# An antibody Fv against a Gemmatimonadota coiled coil

The Fv covers a helical surface of a coiled coil domain-containing protein from Gemmatimonadota, where acidic and basic side chains lie among patches of hydrophobic ones. All structures and outcomes here come from a prediction model, not from measurement, and real binding may differ.

Target sequence: MDWKAKFQDVLTDLERERDELRVRMHLAKAEARDELAKLDEKLDELRFRAGAARTEAKSAMGEIGEAAGRLADEIREGYDRVRKTL

Starting design: VH: QVQLVQSGAEVKETGESLNISCKVSGNILTGSYLSWVRQMPGNGLEWMGRIGLTSSLTNYRPSFQGHVTISADKSTSTAYLQWRSLKASDTAMYYCARLQPPRGPGFFSRGSFDIWGQGTMVTVSS VL: EIVMTQSPLTLPVTPGAPASISCRSSQSLVYINGNDELDWYLQKPGQSPQLLIYLVSNRFSGVPDRFSGSGSGTDFTLKISRVEAEDVGVYYCMQTLSGYDFGQGTRLEIK

Co-folded model of the target and the binder:
């Protein structure tokens, strides 16, 4: 199990999606901008969990990975919704 | 420019409740966390916890979990730090600080405290 | 929690002289993206803290170029090439890898 590689891949993908949407943020209506702000905060929460995973005991990493996976999926779905409005 | 304006100084007694505020003025274009930082008299800085201004996601330093509540009202762009029952050891200066990723080379960091409120002095006597 | 240890705790400096402040962490601050998660803050007398340097070596907007940061892993340094009177205050390092922990502070004084 390589939680560092998994977190890094997931974070890299999501940060790329965020950056692509930020280029077009000026086209977003207020509702889409609010959703992007919320997604920025959720992505930072995912980064917060990645930092915690780096310092936690290995016995807790399975539960951390499952919660992080669900959050990552939620963020990705959010980016897809915002993209469709642009 | 974005500014953080905190509520005024408080003089309280042990066991009383307290709610202090931090109002964000100016334009916030991206997601931001607002943190509370304690500075006890003659001591250094201690992060207490944070809240996402749009998501209401919270994270606490474990020693403060259960002792304070951090909340936000998005409609007024205001965050709060609340005690149900103050202790004498709660005497301190309390800062709010915005946590937002800096632009440039640090874009992918967990962010830095780039804007600070003026502080709220809380004095708790027995 | 990560223990952040600064030295010296008090640093008297002659005006115009260089200054150097050390910060050591109880564990590596390297994040999964390879960055060291370390900031420097200054609290001038009677003021709120202000960000000086983020991610070890990047000066925040408006910070004079006489301030520089370096280091990696667990060992970090803030340098001021020529100390000015306005530089008086308490300098804090802060880790951002796992929560946020400040060092105990280094008080820079003009002697």
């Amino acid at each position: 199990m390589d939680w560092k590689a998994k977190f890094q891949d997931v974070l890299t993908d999501l940060e790329r999606e965020r950056d692509e949407l930020r280029v077009r943020m000026h086209l977003a209506k207020a509702e889409a901008r609010d959703e992007l702000a919320k997604l920025d905060e959720k992505l930072d929460e995912l980064r917060f969990r990645a930092g915690a995973a780096r310092t936690e005991a290995k016995s807790a990493m399975g539960e951390i990975g499952e919660a992080a996976g669900r959050l990552a999926d939620e963020i990705r779905e959010g980016y897809d919704r915002v993209r469709k409005t642009l | 420019q974005v500014q953080l304006v905190q509520s005024g100084a408080e003089v309280k007694e042990t066991g009383e409740s307290l709610n202090i505020s931090c109002k964000v003025s100016g334009n916030i274009l991206t997601g931001s966390y607002l943190s509370w930082v304690r500075q006890m008299p003659g001591n250094g800085l201690e992060w207490m916890g944070r809240i996402g201004l749009t998501s209401s996601l919270t994270n606490y330093r474990p020693s403060f979990q259960g002792h304070v509540t951090i909340s936000a009202d998005k409609s007024t762009s205001t965050a709060y730090l609340q005690w149900r029952s103050l202790k004498a050891s709660d005497t301190a200066m309390y800062y709010c600080a915005r946590l937002q990723p800096p632009r440039g080379p640090g874009f992918f960091s967990r962010g830095s405290f780039d804007i600070w409120g003026q502080g709220t002095m809380v004095t708790v006597s027995s | 929690e990560i223990v952040m240890t600064q030295s010296p705790l008090t640093l008297p400096v002659t005006p115009g002289a260089p200054a150097s402040i050390s910060c050591r962490s109880s564990q590596s601050l390297v994040y999964i993206n390879g960055n060291d998660e370390l900031d420097w803050y200054l609290q001038k007398p009677g003021q709120s803290p202000q960000l000086l340097i983020y991610l070890v070596s990047n000066r925040f907007s408006g910070v004079p170029d006489r301030f520089s940061g370096s280091g990696s892993g667990t060992d970090f340094t803030l340098k001021i090439s020529r100390v000015e009177a306005e530089d008086v205050g308490v300098y804090y390092c802060m880790q951002t890898l796992s929560g946020y922990d400040f060092g105990q502070g280094t008080r820079l004084e003009i002697k």

Numbering is sequential along each chain. Antibody residues are marked heavy or light, and all others belong to the target. Each variant is built on the incumbent, the best design so far, and compared with it.

## Heavy p.Gly52Gln/p.Phe107Leu

Heavy Gly52 in CDR-H2 grazes Glu41, and heavy Phe107 in CDR-H3 grazes Arg22. With glutamine and leucine in their places, predicted binding is greatly reduced, and no reliable pose emerges. Glutamine may crowd the loop beside Glu41, but neither mutation is tested alone.

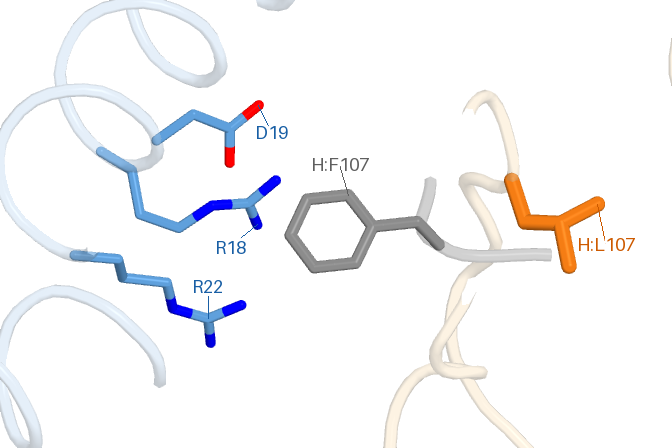
Heavy p.Phe107Leu laid onto the earlier pose near Arg18, Asp19 and Arg22, with the old side chain gray, the new one orange and target residues blue. In every panel, a dashed line is a polar contact in that particular model; the text follows the consensus of the predictions, so the two can differ.

## Heavy p.Thr54Asp

Heavy Thr54 in CDR-H2 rests against Ala37 and Lys38 and hydrogen-bonds to Glu41 through both backbone and side chain. Aspartate here is expected to hurt. The side-chain bond is lost, the pose shifts, and heavy Arg50 loses its salt bridge to Glu45. Repulsion between the new carboxylate and Glu41 is the likely cause.

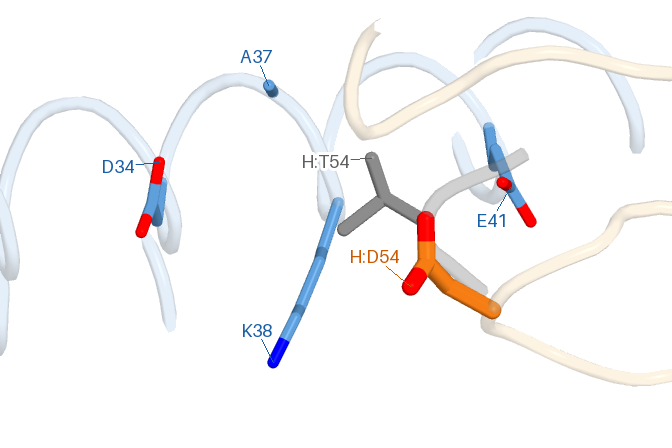
Heavy p.Thr54Asp with Ala37, Lys38 and Glu41.

## Light p.Tyr31Lys/p.Ile32Asn

In CDR-L1, light Tyr31 lies against Arg47 and Ala50 and hydrogen-bonds to the Arg47 backbone, while light Ile32 meets Lys4, Phe7, Gln8 and Leu11. The lysine and asparagine variant is far less likely to bind, by the model, and has no dependable pose. Polar replacements probably suit this partly hydrophobic patch poorly.

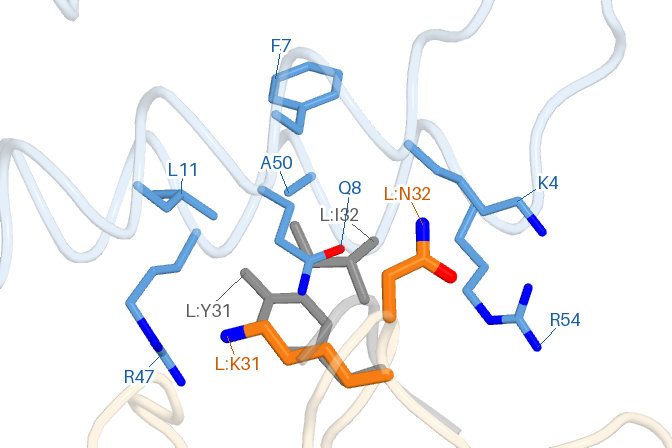
Light p.Tyr31Lys/p.Ile32Asn laid onto the earlier pose near Phe7, Leu11, Arg47 and Ala50.

## Heavy p.Thr54Glu and light p.Ser98His

Heavy Thr54, the partner of Glu41, becomes glutamate, and light Ser98, which skims Gly51, Ala52 and Thr55 from CDR-L3, becomes histidine. The modelled interface deteriorates. The histidine settles against Gly51 and Arg54, but the glutamate repeats aspartate's loss of the side-chain bond to Glu41 and the bridge from heavy Arg50 to Glu45. That resemblance points to the acid.

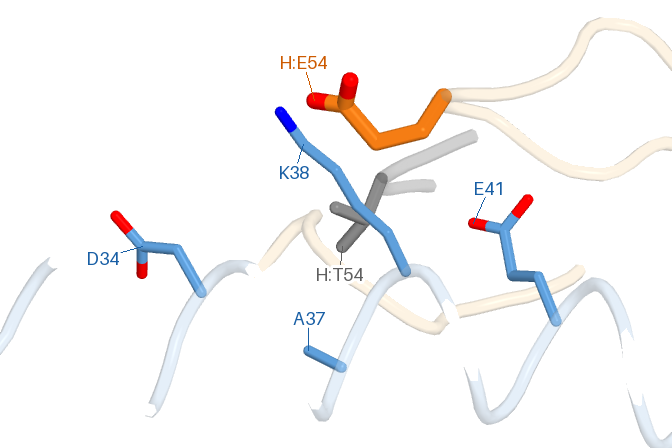
Heavy p.Thr54Glu with Ala37, Lys38 and Glu41.

## Light p.Tyr31Gln

Light Tyr31, set against Arg47 and Ala50, now changes alone to glutamine. The result is a much poorer predicted binder, which the model cannot place with confidence. Glutamine can still form hydrogen bonds, so the missing aromatic ring is probably what matters.

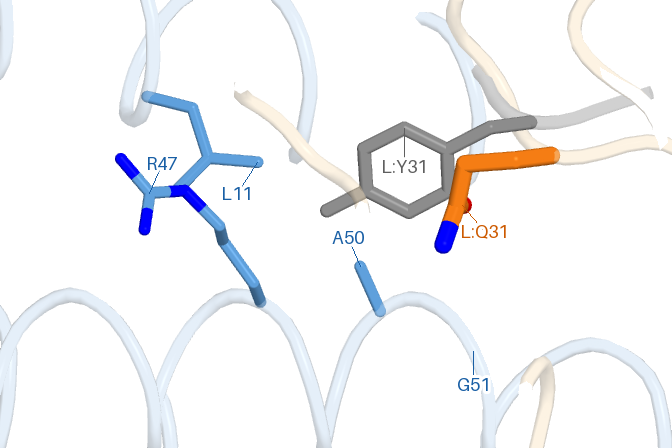
Light p.Tyr31Gln with Leu11, Arg47, Ala50 and Gly51.

## Heavy p.Thr54Asn/p.Phe108Gly

Asparagine replaces heavy Thr54 beside Glu41, and glycine replaces heavy Phe108, which leans on Glu15 from CDR-H3. Predicted binding is improved, and this variant becomes the incumbent. Heavy Asn54 keeps the threonine's contacts and also lies against Glu41, while heavy Gly108 only brushes Arg47. A neutral amide plausibly suits Glu41 because it donates a hydrogen bond without repulsion, though either mutation could supply the gain.

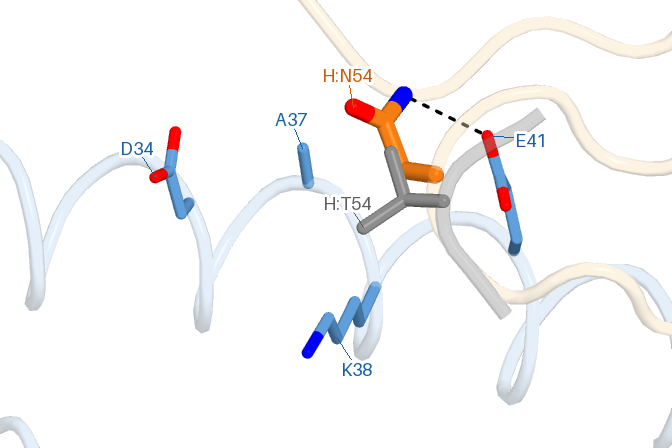
Heavy p.Thr54Asn with Ala37, Lys38 and Glu41.

## Heavy p.Phe107Arg and light p.Tyr31Phe

Heavy Phe107 has no consistent contact in the incumbent, while light Tyr31 covers Ala50 and Gly51 and bonds to the Arg47 backbone. Changing them to arginine and phenylalanine is expected to help, and both are carried forward. Light Phe31 gives up the hydrogen bond but adds Leu11, and heavy Arg107 just reaches Glu15 and Arg47. The hydroxyl thus seems dispensable when the ring stays, although the credit cannot be divided.

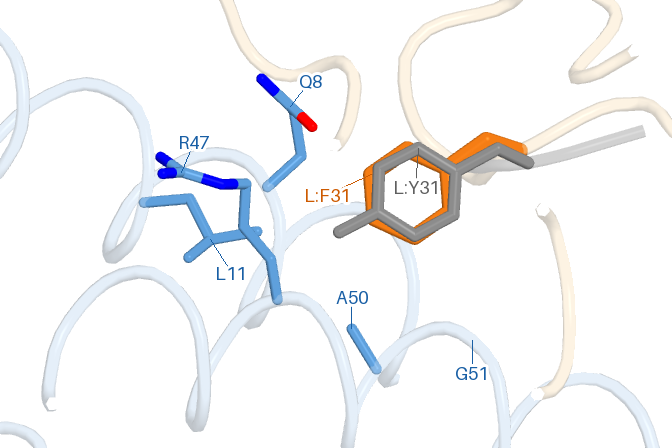
Light p.Tyr31Phe with Leu11, Arg47, Ala50 and Gly51.

## Heavy p.Tyr33Gln/p.Asn59Met

Heavy Tyr33 in CDR-H1 lies over Glu41 and Asp44 and bonds to the Glu41 backbone. Heavy Asn59 in CDR-H2 bonds to Glu45 and touches Phe48. With glutamine and methionine substituted, the modelled interface deteriorates sharply. The glutamine bonds to Asp44 and the methionine retains Phe48, but the bonds to Glu41 and Glu45 go, as do neighboring CDR-H1 backbone bonds to Asp40 and Glu41. The network around these acids appears to unravel.

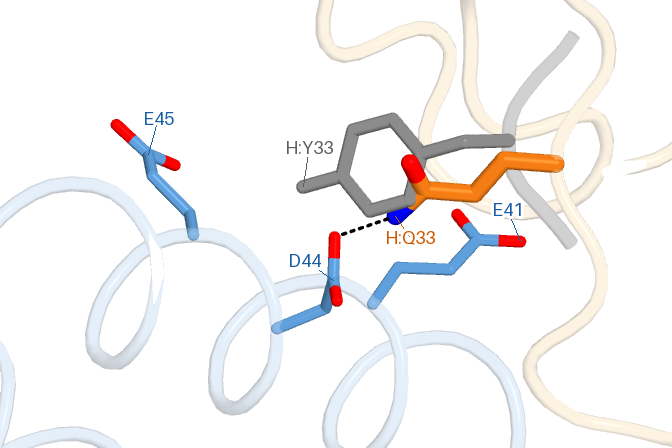
Heavy p.Tyr33Gln with Glu41, Asp44 and Glu45.

## Heavy p.Gly108Tyr and light p.Phe31Asn

Heavy Gly108, at the fringe of Arg47, becomes tyrosine, and light Phe31, against Leu11, Ala50 and Gly51, becomes asparagine. Predicted binding is strongly reduced. The tyrosine reaches Glu15 and makes a backbone bond to Arg47, but the asparagine holds no steady contact. Losing the ring is the likelier cause, given the glutamine result at light position 31.

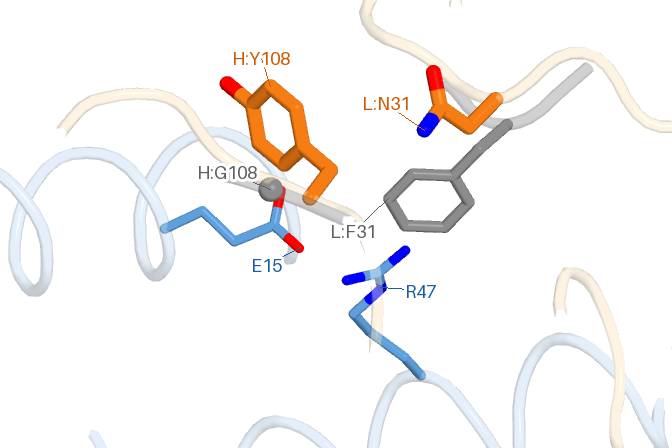
Light p.Phe31Asn and heavy p.Gly108Tyr with Glu15 and Arg47, the old binder laid onto the new pose.

## Heavy p.Asn54Gly/p.Arg107Tyr

Heavy Asn54 engages Ala37, Lys38 and Glu41, whereas heavy Arg107 only skirts Glu15 and Arg47. Glycine and tyrosine here make a far poorer predicted binder. The glycine keeps just the backbone bond to Glu41, and the tyrosine remains peripheral, near Glu15 and Arg18. As with the acids, losing the side-chain bond to Glu41 may explain the decline, though the tyrosine could contribute.

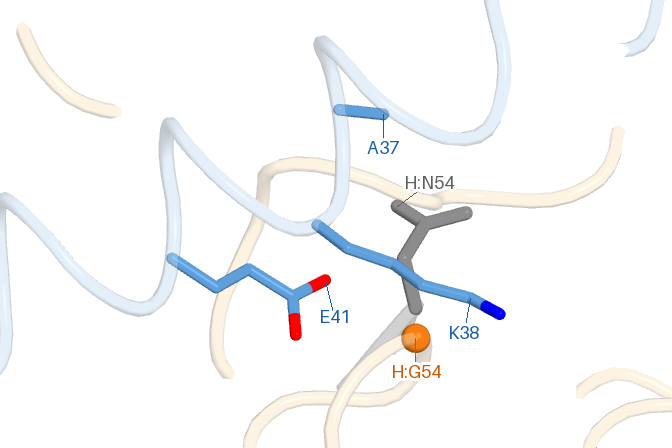
Heavy p.Asn54Gly with Ala37, Lys38 and Glu41.

## Heavy p.Ser32His

Heavy Ser32 in CDR-H1 bonds to Glu41 through its backbone. With histidine, predicted binding is essentially unchanged, and the incumbent stays. The bond persists, presumably because it needs no particular side chain.

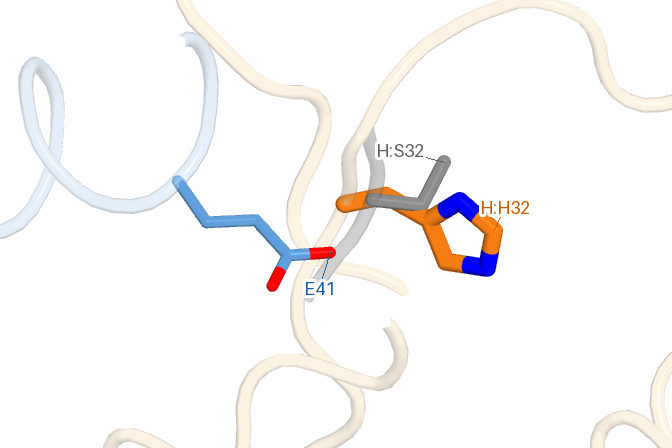
Heavy p.Ser32His with Glu41.

## Light p.Tyr100His

Light Tyr100 in CDR-L3 makes glancing contact with Phe48. The histidine variant is about as likely to bind, by the model, and is not kept. The contact fades, suggesting that it contributes little.

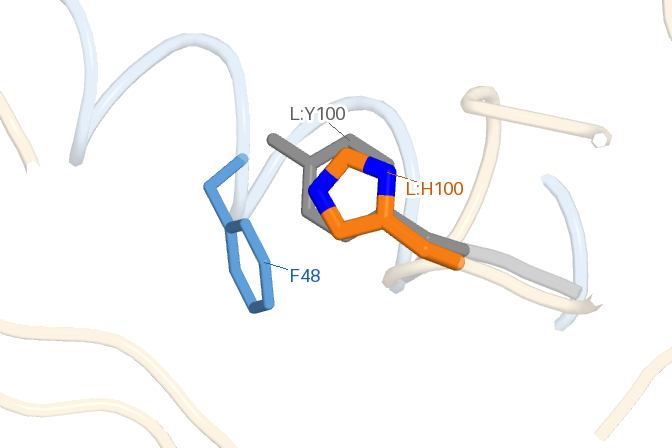
Light p.Tyr100His with Phe48.

## Heavy p.Arg50Ile/p.Leu57Asn

In CDR-H2, heavy Arg50 forms salt bridges with Asp44 and Glu45 and lies against Phe48, while heavy Leu57 rests on Lys42 and Glu45. Isoleucine and asparagine are expected to hurt badly, and no trustworthy pose remains. Isoleucine cannot pair with the acids and asparagine offers less nonpolar surface, so either loss could be responsible.

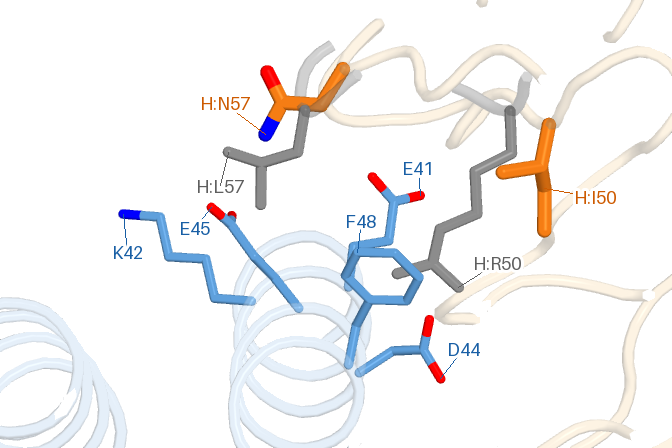
Heavy p.Arg50Ile/p.Leu57Asn with Lys42, Asp44, Glu45 and Phe48.

## Heavy p.Leu53Gly/p.Leu57Asp

Heavy Leu53 in CDR-H2 makes a backbone bond to Glu41, and heavy Leu57 covers Lys42 and Glu45. When they become glycine and aspartate, the modelled interface deteriorates severely. The glycine keeps its bond, but the aspartate disengages, and CDR-H1 loses backbone bonds to Asp40 and Glu41. An acid probably fits badly where leucine meets Glu45, and glycine may also loosen the loop.

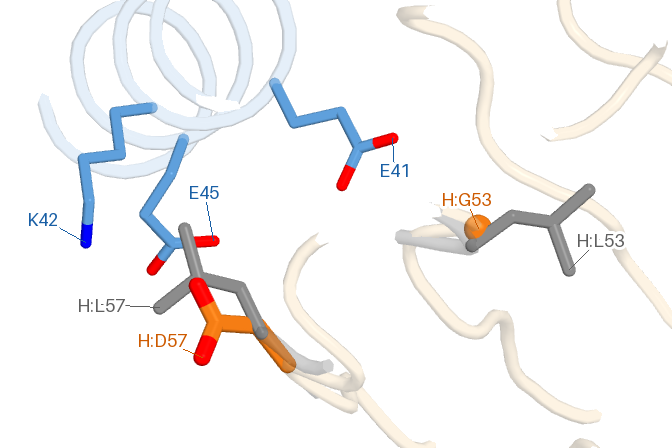
Heavy p.Leu53Gly/p.Leu57Asp with Glu41, Lys42 and Glu45.

## Heavy p.Leu53Arg

Heavy Leu53, with its backbone bond to Glu41, changes alone to arginine. Predicted binding stays about level, so the incumbent stands. The bond survives, which may explain the tolerance, and a new salt bridge from heavy Arg107 to Asp19 brings no net gain.

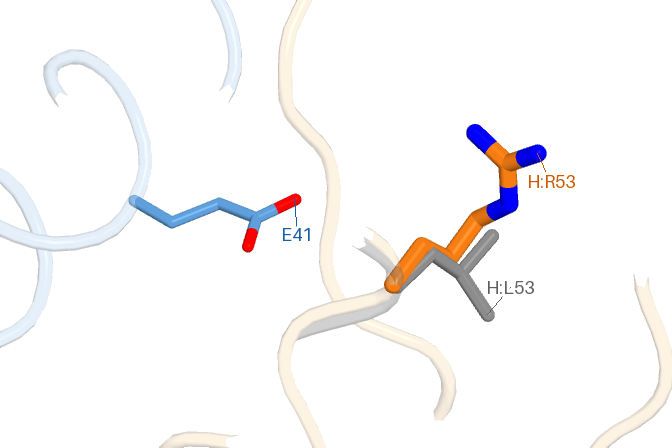
Heavy p.Leu53Arg with Glu41.

## Light p.Ser28Gly/p.Ile32Leu

In CDR-L1, light Ser28 grazes Arg54, and light Ile32 sits against Trp3, Lys4, Phe7 and Gln8. Glycine and leucine give a comparable predicted binder, and neither is retained. The glycine adds a backbone bond to Arg54, while the leucine covers the same patch except Trp3, apparently a conservative exchange.

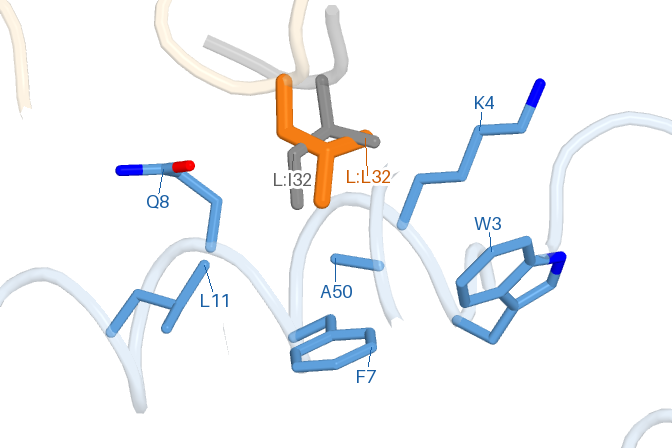
Light p.Ile32Leu with Trp3, Lys4, Phe7 and Gln8.

## Heavy p.Leu99Tyr

Heavy Leu99 in CDR-H3 scarcely reaches Asp44. With tyrosine, the modelled interface improves, and the variant becomes the incumbent. The tyrosine lies against Asp44 and hydrogen-bonds to it, while heavy Pro101 gains contact with Asp44 and heavy Arg103 with Arg22. The longer reach and hydroxyl likely outweigh a new close approach between the like charges of heavy Arg110 and Arg47.

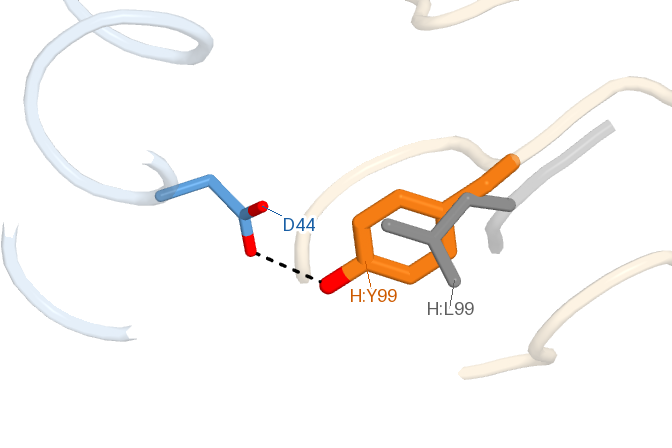
Heavy p.Leu99Tyr with Asp44.

## The resulting design

The best design carries heavy p.Thr54Asn/p.Leu99Tyr/p.Phe107Arg/p.Phe108Gly and light p.Tyr31Phe. It is a far better predicted binder than the start, with a confidently modelled interface.

Final sequence: VH: QVQLVQSGAEVKETGESLNISCKVSGNILTGSYLSWVRQMPGNGLEWMGRIGLNSSLTNYRPSFQGHVTISADKSTSTAYLQWRSLKASDTAMYYCARYQPPRGPGRGSRGSFDIWGQGTMVTVSS VL: EIVMTQSPLTLPVTPGAPASISCRSSQSLVFINGNDELDWYLQKPGQSPQLLIYLVSNRFSGVPDRFSGSGSGTDFTLKISRVEAEDVGVYYCMQTLSGYDFGQGTRLEIK

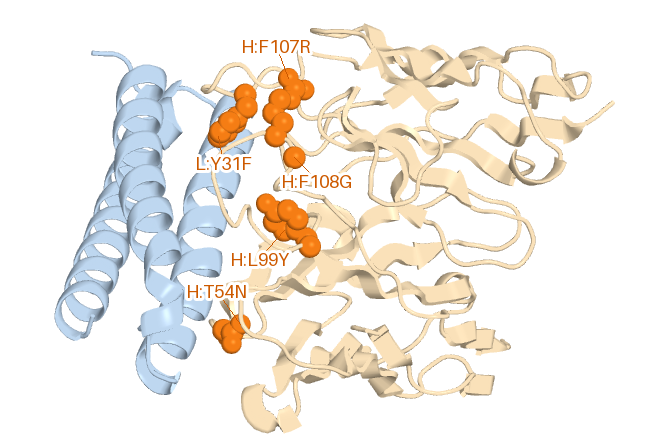
The whole final complex, with the target pale blue, the binder pale orange and side chains that differ from the start as orange spheres.

## What this target wants

The predictions favor hydrogen-bond donors and a positive charge facing the acidic stretch of Asp40, Glu41, Asp44 and Glu45. Glu41 is the hub, held by CDR-H1 and CDR-H2 backbones and by neutral polar side chains at heavy 54 and 55. Tyrosine at heavy 99 suits Asp44. Heavy Tyr33, Arg50, Leu57 and Asn59 look worth keeping, although each is changed only alongside another mutation.

On the light chain, the predictions favor an aromatic ring at position 31, against Leu11, Arg47, Ala50 and Gly51, and an aliphatic side chain at position 32, against Lys4, Phe7 and Gln8. Heavy 32, heavy 53 and light 100 each tolerate a substitution without gain.

The model argues against acids at heavy 54 and small or flexible polar replacements for the ring at light 31. With less certainty, it also disfavors glycine at heavy 54, polar residues at heavy 57 and removing the charge of heavy Arg50.